Interviewer: The target is the archaeal molybdopterin synthase catalytic subunit: MLPPGVYKKGSIDFLDIYREVITSLPREAGSVLTFIGVTKAFGLKEVKKLEMESYEELANSAIAEICKEVEEKYNVFLVRIYHLIGEFEVGEPLVFVVVVSRSRKEGLDALKEAIERYKSEPALWKKEIYLDDSYQWISHA

The starting minibinder is: LLDRSADPMEMSDAEFRRWVRKNLRRLQAVLEALPKFSEDNRPAVLENVAESLAELVRIVEERQ

The predicted pose of the binder on its target:
Amino acid sequence: MLPPGVYKKGSIDFLDIYREVITSLPREAGSVLTFIGVTKAFGLKEVKKLEMESYEELANSAIAEICKEVEEKYNVFLVRIYHLIGEFEVGEPLVFVVVVSRSRKEGLDALKEAIERYKSEPALWKKEIYLDDSYQWISHA
Amino acid sequence: LLDRSADPMEMSDAEFRRWVRKNLRRLQAVLEALPKFSEDNRPAVLENVAESLAELVRIVEERQ
Repeated sequence: MLPPGVYKKGSIDFLDIYREVITSLPREAGSVLTFIGVTKAFGLKEVKKLEMESYEELANSAIAEICKEVEEKYNVFLVRIYHLIGEFEVGEPLVFVVVVSRSRKEGLDALKEAIERYKSEPALWKKEIYLDDSYQWISHA
Repeated sequence: LLDRSADPMEMSDAEFRRWVRKNLRRLQAVLEALPKFSEDNRPAVLENVAESLAELVRIVEERQ
């Protein structure tokens, strides 16, 4: 299974990752939860496209820590976060989060924390490019 | 950029010092990597570092 972290758009396929998770479930697993973040049509203005930049080494380190800490905190089998970098059109997937747990209760708690933390801790920045070709780099999650 | 794994107001003194040191090291690493970001992104990166530092200062002050 690919390690959690940042990946260049087109270098991985979220469906392949999902398939690997489903075909390798522990016998005790009762829940697989997924989140896919997509490129929104609206930010400050109507968005034409989105660009994601990262310092990959730091972002990978932070994402790996989040996954390990959330797995341990909620006693779930697997937490993985895969964030894409590159250029995105509206509606394109940006991030895939997966949680495998015994039951949905602790799985939902784990998913919530994983989502909250990947949005603020890793070294990721996004550039919103608007229909008039103006742009803004977003300096916070 | 800051580590959000736990509430810094609930930590022991030793845990808090480690948490502050960890976050300072993260911010230093981002600054050292600044040339690797697109030139037009660098102001936003610096602003994010400055905001994170200000938040650390507020947390240290609140804990006192």

Designer: Every structure and effect discussed here comes from computational prediction, not measurement.

Interviewer: What does Arg4→Pro in the binder do to binding strength?

Designer: Predicted binding strength drops sharply. In the parent, meaning the best design so far, loop residue Arg4 rests against target Glu121 and hydrogen-bonds to it through the backbone. The mutant cannot be placed reliably on the target. Proline lacks a backbone NH and restricts the chain, which probably disrupts that bond.

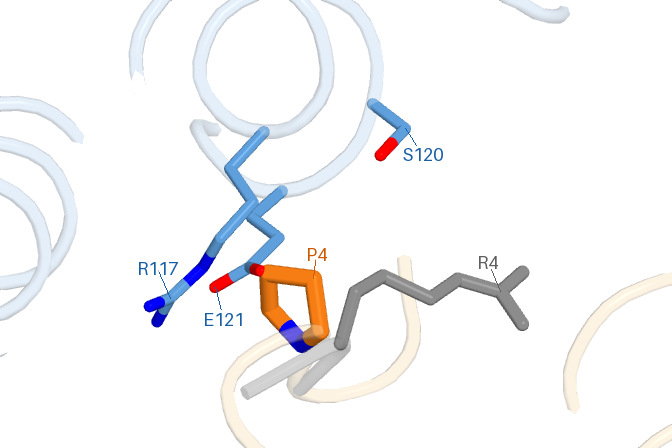
Arg4→Pro overlaid on the parent's pose, with the old side chain gray, the new one orange, and target Arg117, Ser120 and Glu121 blue. Each close-up shows one of several predicted models, with close polar atoms joined by dashes; the text counts only contacts that most of the models share.

Interviewer: Which way does affinity move with Val45→Trp?

Designer: Downward, in the prediction. Both side chains reach target Trp125 from the binder's second helix. Tryptophan finds no new partner, so its bulk may simply crowd a spot that valine fits.

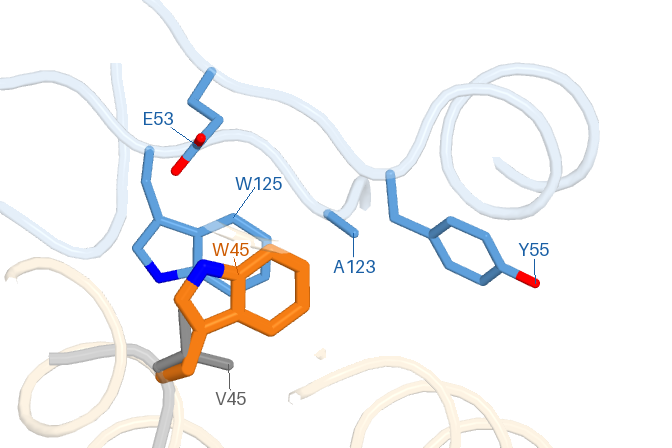
Val45→Trp beside target Tyr55 and Trp125.

Interviewer: What do you predict for complex formation with Asp3→Glu and Ser5→Gly?

Designer: It should be essentially unaffected. Loop position 3 loses its salt bridge to target Arg117 but also escapes the like charge of Glu121, possibly an even trade. Position 5 only grazes the target either way. Neither edit is kept.

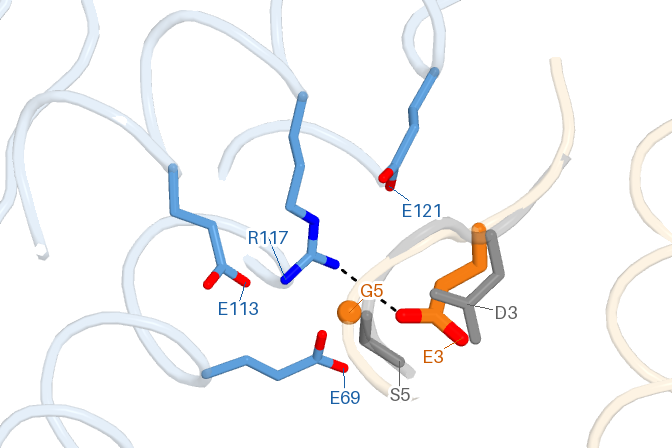
Asp3→Glu and Ser5→Gly near target Glu69, Arg117 and Glu121.

Interviewer: Is Asp40→Met a downgrade from the parent?

Designer: Yes, a predicted downgrade. Asp40, in the second helix, forms a salt bridge with target Lys127 and a hydrogen bond with Trp137. Methionine touches target Tyr135 and has a backbone bond to Trp137, but these apparently cannot replace the charge pair.

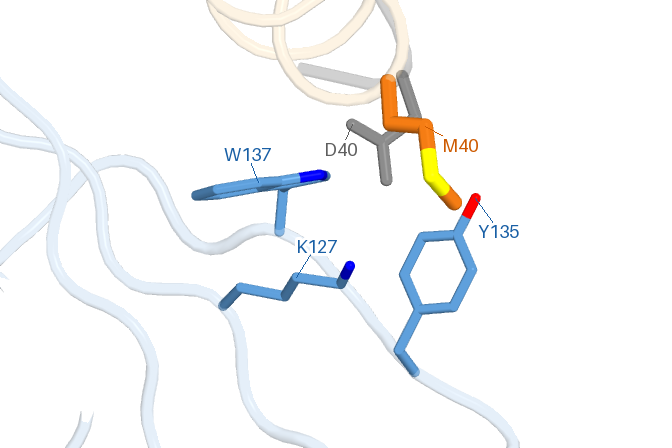
Asp40→Met with target Lys127, Tyr135 and Trp137.

Interviewer: How does binding shift, if at all, with Leu2→Arg and Lys22→Glu?

Designer: Modelled binding shifts far downward, leaving no dependable arrangement of the complex. Loop residue Leu2 hardly meets the target, while Lys22, in the first helix, pairs with target Glu65. Reversing that charge plausibly causes repulsion, though the edits' effects cannot be separated.

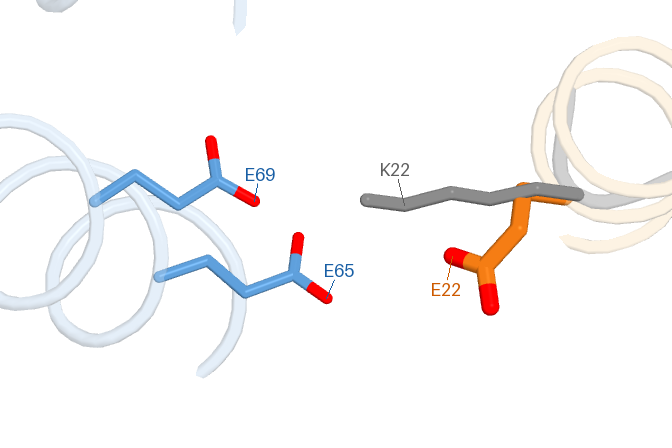
Lys22→Glu with target Glu65 and Glu69.

Interviewer: What is the impact of Glu47→Pro?

Designer: Computed binding strength decreases. Neither residue makes a lasting target contact, yet binder Asp40 loses its hydrogen bond to target Trp137. Proline may distort the second helix, which carries both positions.

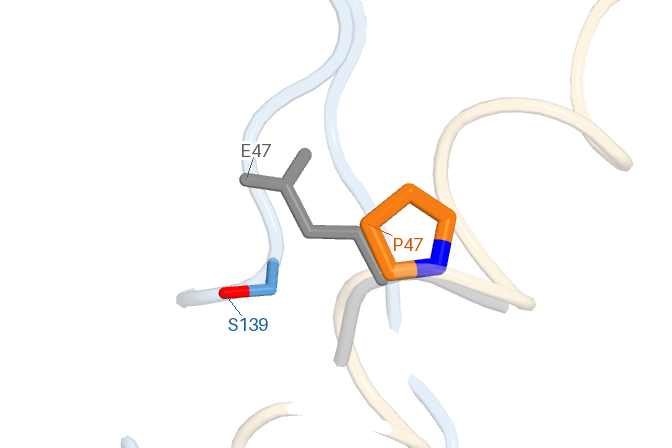
Glu47→Pro with target Ser139.

Interviewer: Where does affinity go with Leu1→Tyr and Glu51→His?

Designer: It is predicted to fall. The binder's terminal Leu1 makes a backbone-to-backbone hydrogen bond with target Ser120 and leans on Trp125, whereas Glu51, in the second helix, just brushes target Ser139. The mutant's placement is uncertain. Tyrosine may fit poorly, but either edit could be responsible.

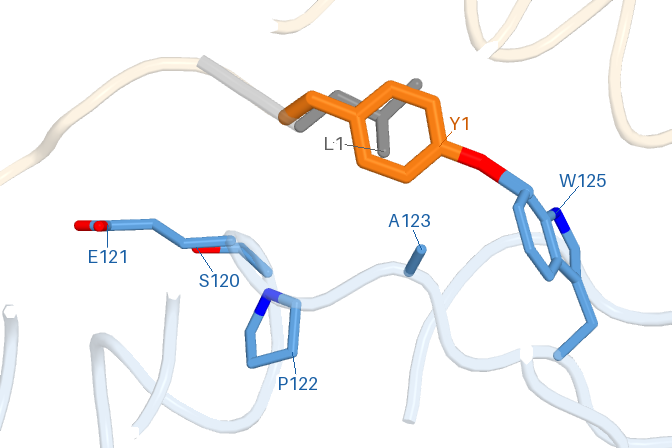
Leu1→Tyr near target Ser120, Ala123 and Trp125.

Interviewer: How should Asn41→Gly affect complex formation?

Designer: Complex formation is predicted to be favoured, and this mutant becomes the parent. Asn41, in the second helix, hydrogen-bonds to target Glu53 and lies against Trp137. Glycine gives up nearly all of that, and binder Asp40 loses a hydrogen bond to Trp137, while binder Val30 gains contact with target Trp125. The contacts don't readily explain the gain; perhaps removing the side chain lets the binder settle differently.

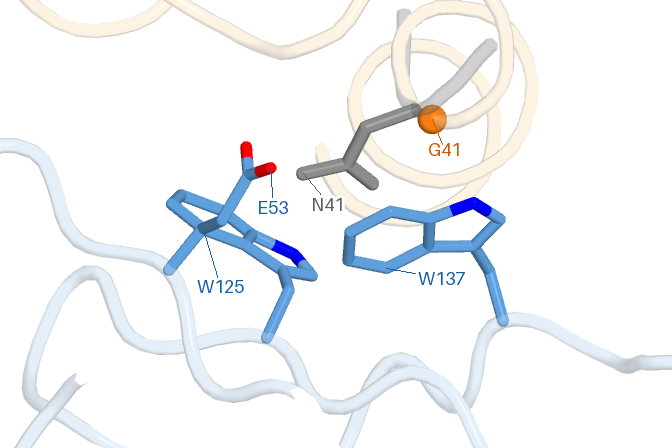
Asn41→Gly with target Glu53, Trp125 and Trp137.

Interviewer: Should Ser5→Ala count as a downgrade?

Designer: No, the prediction is essentially a lateral move, so serine stays. Both small residues skim the same charged target patch, including Glu69 and Arg117, suggesting that the hydroxyl adds little.

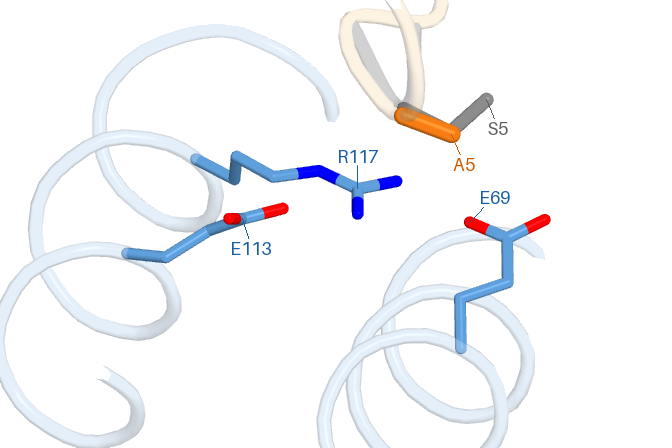
Ser5→Ala near target Glu69, Glu113 and Arg117.

Interviewer: Does binding shift with Arg4→His?

Designer: Predicted binding hardly shifts, and arginine stays. Histidine preserves both the backbone bond and the packing with target Glu121, so arginine's charge seems dispensable here.

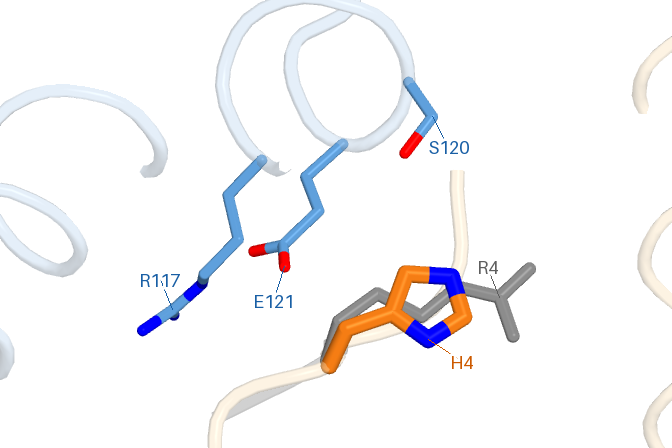
Arg4→His beside target Arg117, Ser120 and Glu121.

Interviewer: What happens to binding strength with Val30→Trp?

Designer: It is expected to decrease greatly. Val30, in the first helix, sits against target Trp125 in the parent, and the mutant has no convincing docked position. There is probably too little room for a large ring.

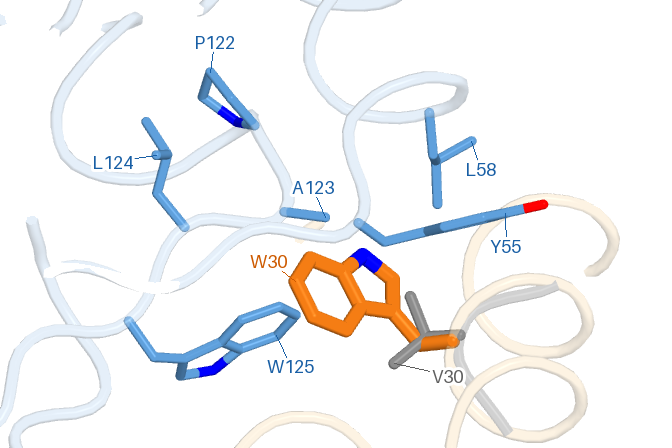
Val30→Trp overlaid on the parent's pose, near target Tyr55, Leu58 and Trp125.

Interviewer: Which direction does affinity take with Ser5→Gly alone?

Designer: Upward, by prediction, and the edit is carried forward. Position 5 still only skims the target, but binder Asp40 regains its hydrogen bond to target Trp137. Glycine may allow a loop shape that serine and alanine resist. Its earlier neutral showing came alongside Asp3→Glu and with Asn41 still present, and either might have masked a benefit.

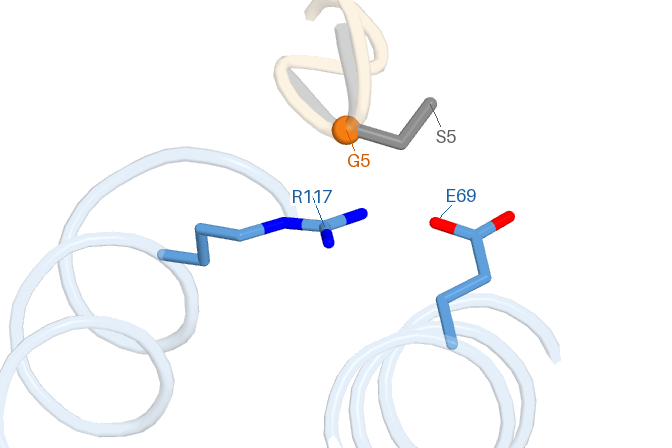
Ser5→Gly near target Glu69 and Arg117.

Interviewer: What is the forecast for Gly5→Ala with Arg26→Lys?

Designer: Complex formation is predicted to be disfavoured. Arg26, in the first helix, forms a salt bridge with target Glu65; lysine instead contacts target Leu58 and the backbone of Glu121. Alanine leaves position 5's contacts unchanged, but binder Asp40 again loses its Trp137 bond. Losing the salt bridge, glycine's flexibility or both could account for the result.

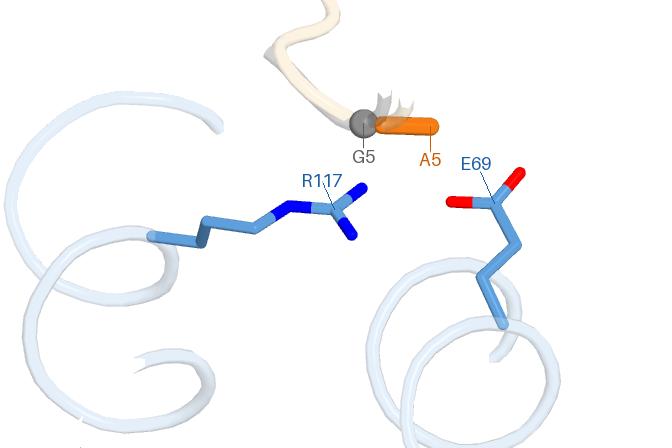
Gly5→Ala near target Glu69 and Arg117.

Interviewer: Is the mutant with Leu1→Val and Arg4→Ile a step down?

Designer: Yes, a computed step down. Both backbone hydrogen bonds survive, and isoleucine lies against target Arg117 and Glu121, but valine lacks leucine's contacts with target Ala123 and Trp125. Its shorter reach is a plausible cause, though not isolated. Gains elsewhere, including a salt bridge from binder Arg26 to target Glu121, do not compensate.

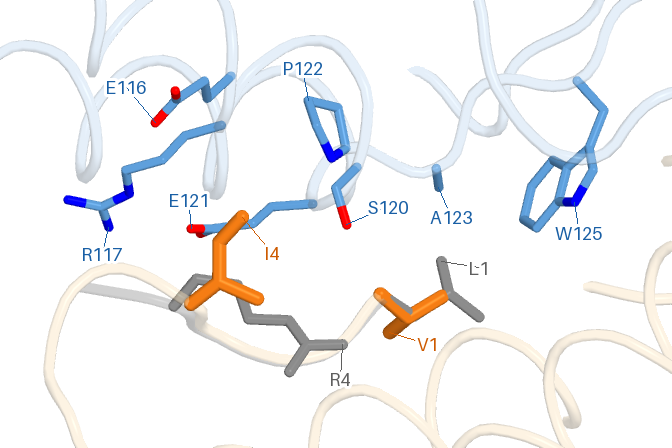
Leu1→Val and Arg4→Ile with target Arg117, Glu121, Ala123 and Trp125.

Interviewer: How does binding respond to Ser38→Pro?

Designer: Modelled binding stays about level, so serine remains. This loop residue hydrogen-bonds to target Glu53 through backbone and side chain. Proline exchanges those bonds for packing against target Glu53 and Trp137, which, with several shifts elsewhere, seems to balance out.

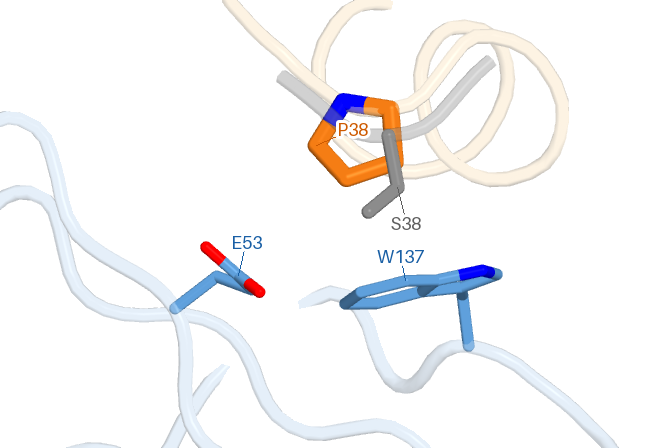
Ser38→Pro beside target Glu53 and Trp137.

Interviewer: What effect does Asp3→Ser have on binding strength?

Designer: Predicted strength is essentially unaffected, and aspartate stays. Serine gives up the salt bridge to target Arg117 but removes a negative charge near target Glu69 and Glu121. Attraction and repulsion may roughly cancel here.

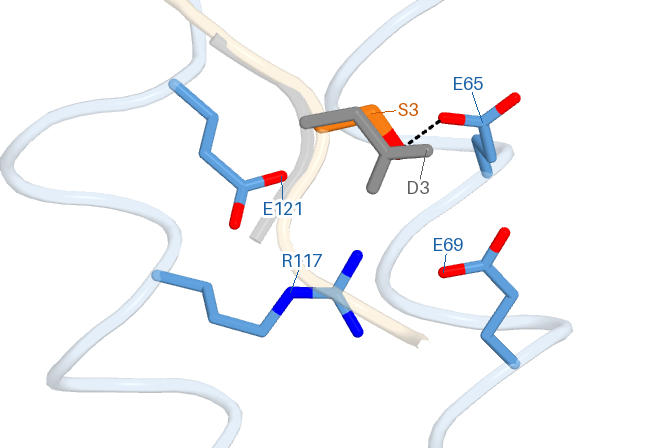
Asp3→Ser with target Glu69, Arg117 and Glu121.

Interviewer: Which way does affinity move with Leu2→Ile and Ala33→Arg?

Designer: Predicted affinity rises, and both edits join the parent. Ala33, in the first helix, only touches target Tyr55. Arginine keeps that contact and adds a backbone hydrogen bond with Tyr55, packing against target Leu58 and a salt bridge to Glu57. Binder Val30 and Phe37 also gain aromatic partners. Position 2 remains marginal, so arginine is the likelier contributor, but no mutant isolates it.

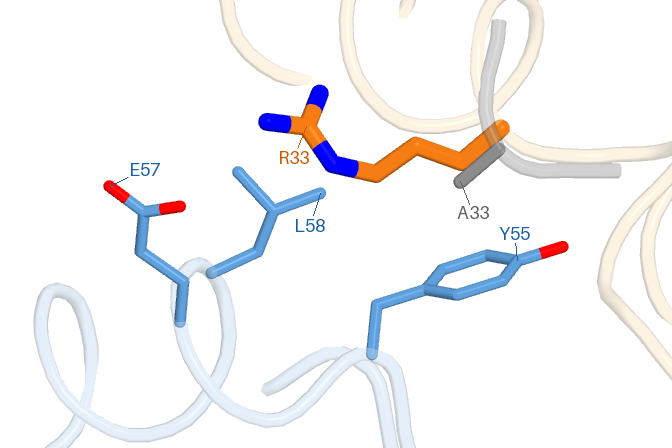
Ala33→Arg with target Tyr55, Glu57 and Leu58.

Interviewer: Would Arg4→Leu with Phe37→Leu be a downgrade?

Designer: Yes, a large predicted downgrade. Phe37, in the loop between the helices, nestles among target Glu53, Tyr55, Trp125 and Trp137, and leucine there no longer reaches the tryptophans. Leu4 keeps the backbone bond to target Glu121 but loses the packing. Lost aromatic contact is a likely cause, though both edits may contribute.

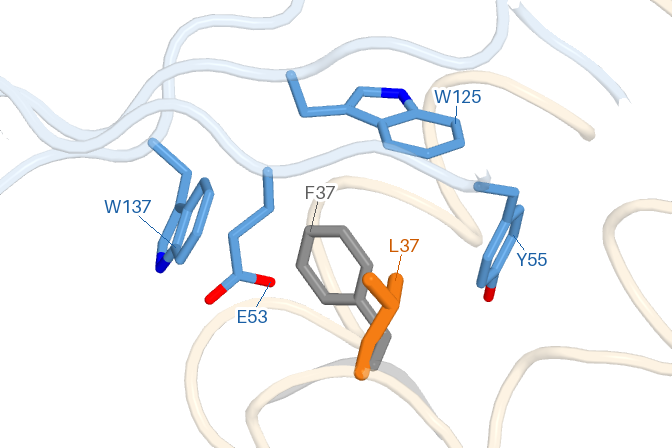
Phe37→Leu among target Glu53, Tyr55, Trp125 and Trp137.

Interviewer: Which design comes out best overall?

Designer: The one carrying Leu2→Ile, Ser5→Gly, Ala33→Arg and Asn41→Gly, which is predicted to be far better than the start and has a confidently modelled interface: LIDRGADPMEMSDAEFRRWVRKNLRRLQAVLERLPKFSEDGRPAVLENVAESLAELVRIVEERQ

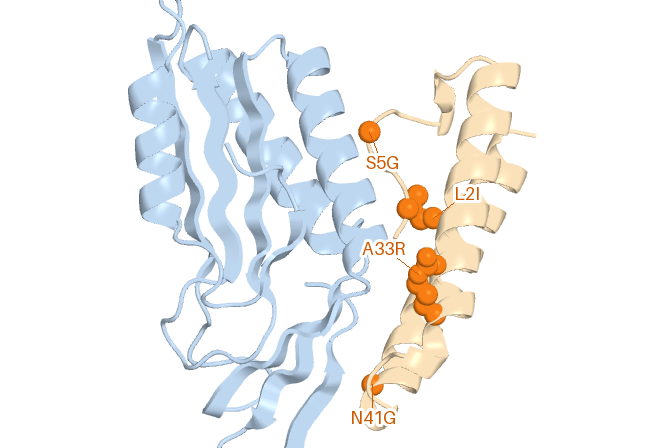
The final complex, with the target pale blue, the binder pale orange and side chains that differ from the start as orange spheres.

Interviewer: What does this target want from a binder?

Designer: The predictions favour closely fitted hydrophobic side chains around target Tyr55, Trp125 and Trp137: an aromatic ring at binder position 37, compact valines at 30 and 45, and probably leucine at 1. Around these, they favour complementary charges, with binder Lys22 and Arg26 facing target Glu65, binder Arg33 facing Glu57, and binder Asp40 facing Lys127. The evidence for positions 1, 22, 26, 33 and 37 comes from paired edits, so it is less certain.

They also favour glycine at binder positions 5 and 41, and backbone hydrogen bonds from positions 1 and 4 to target Ser120 and Glu121. Serine at 3, histidine at 4 and proline at 38 appear tolerated. They argue against tryptophan at 30 or 45, proline at 4 or 47, trading away the charge at 40, and probably an acidic side chain facing target Glu65.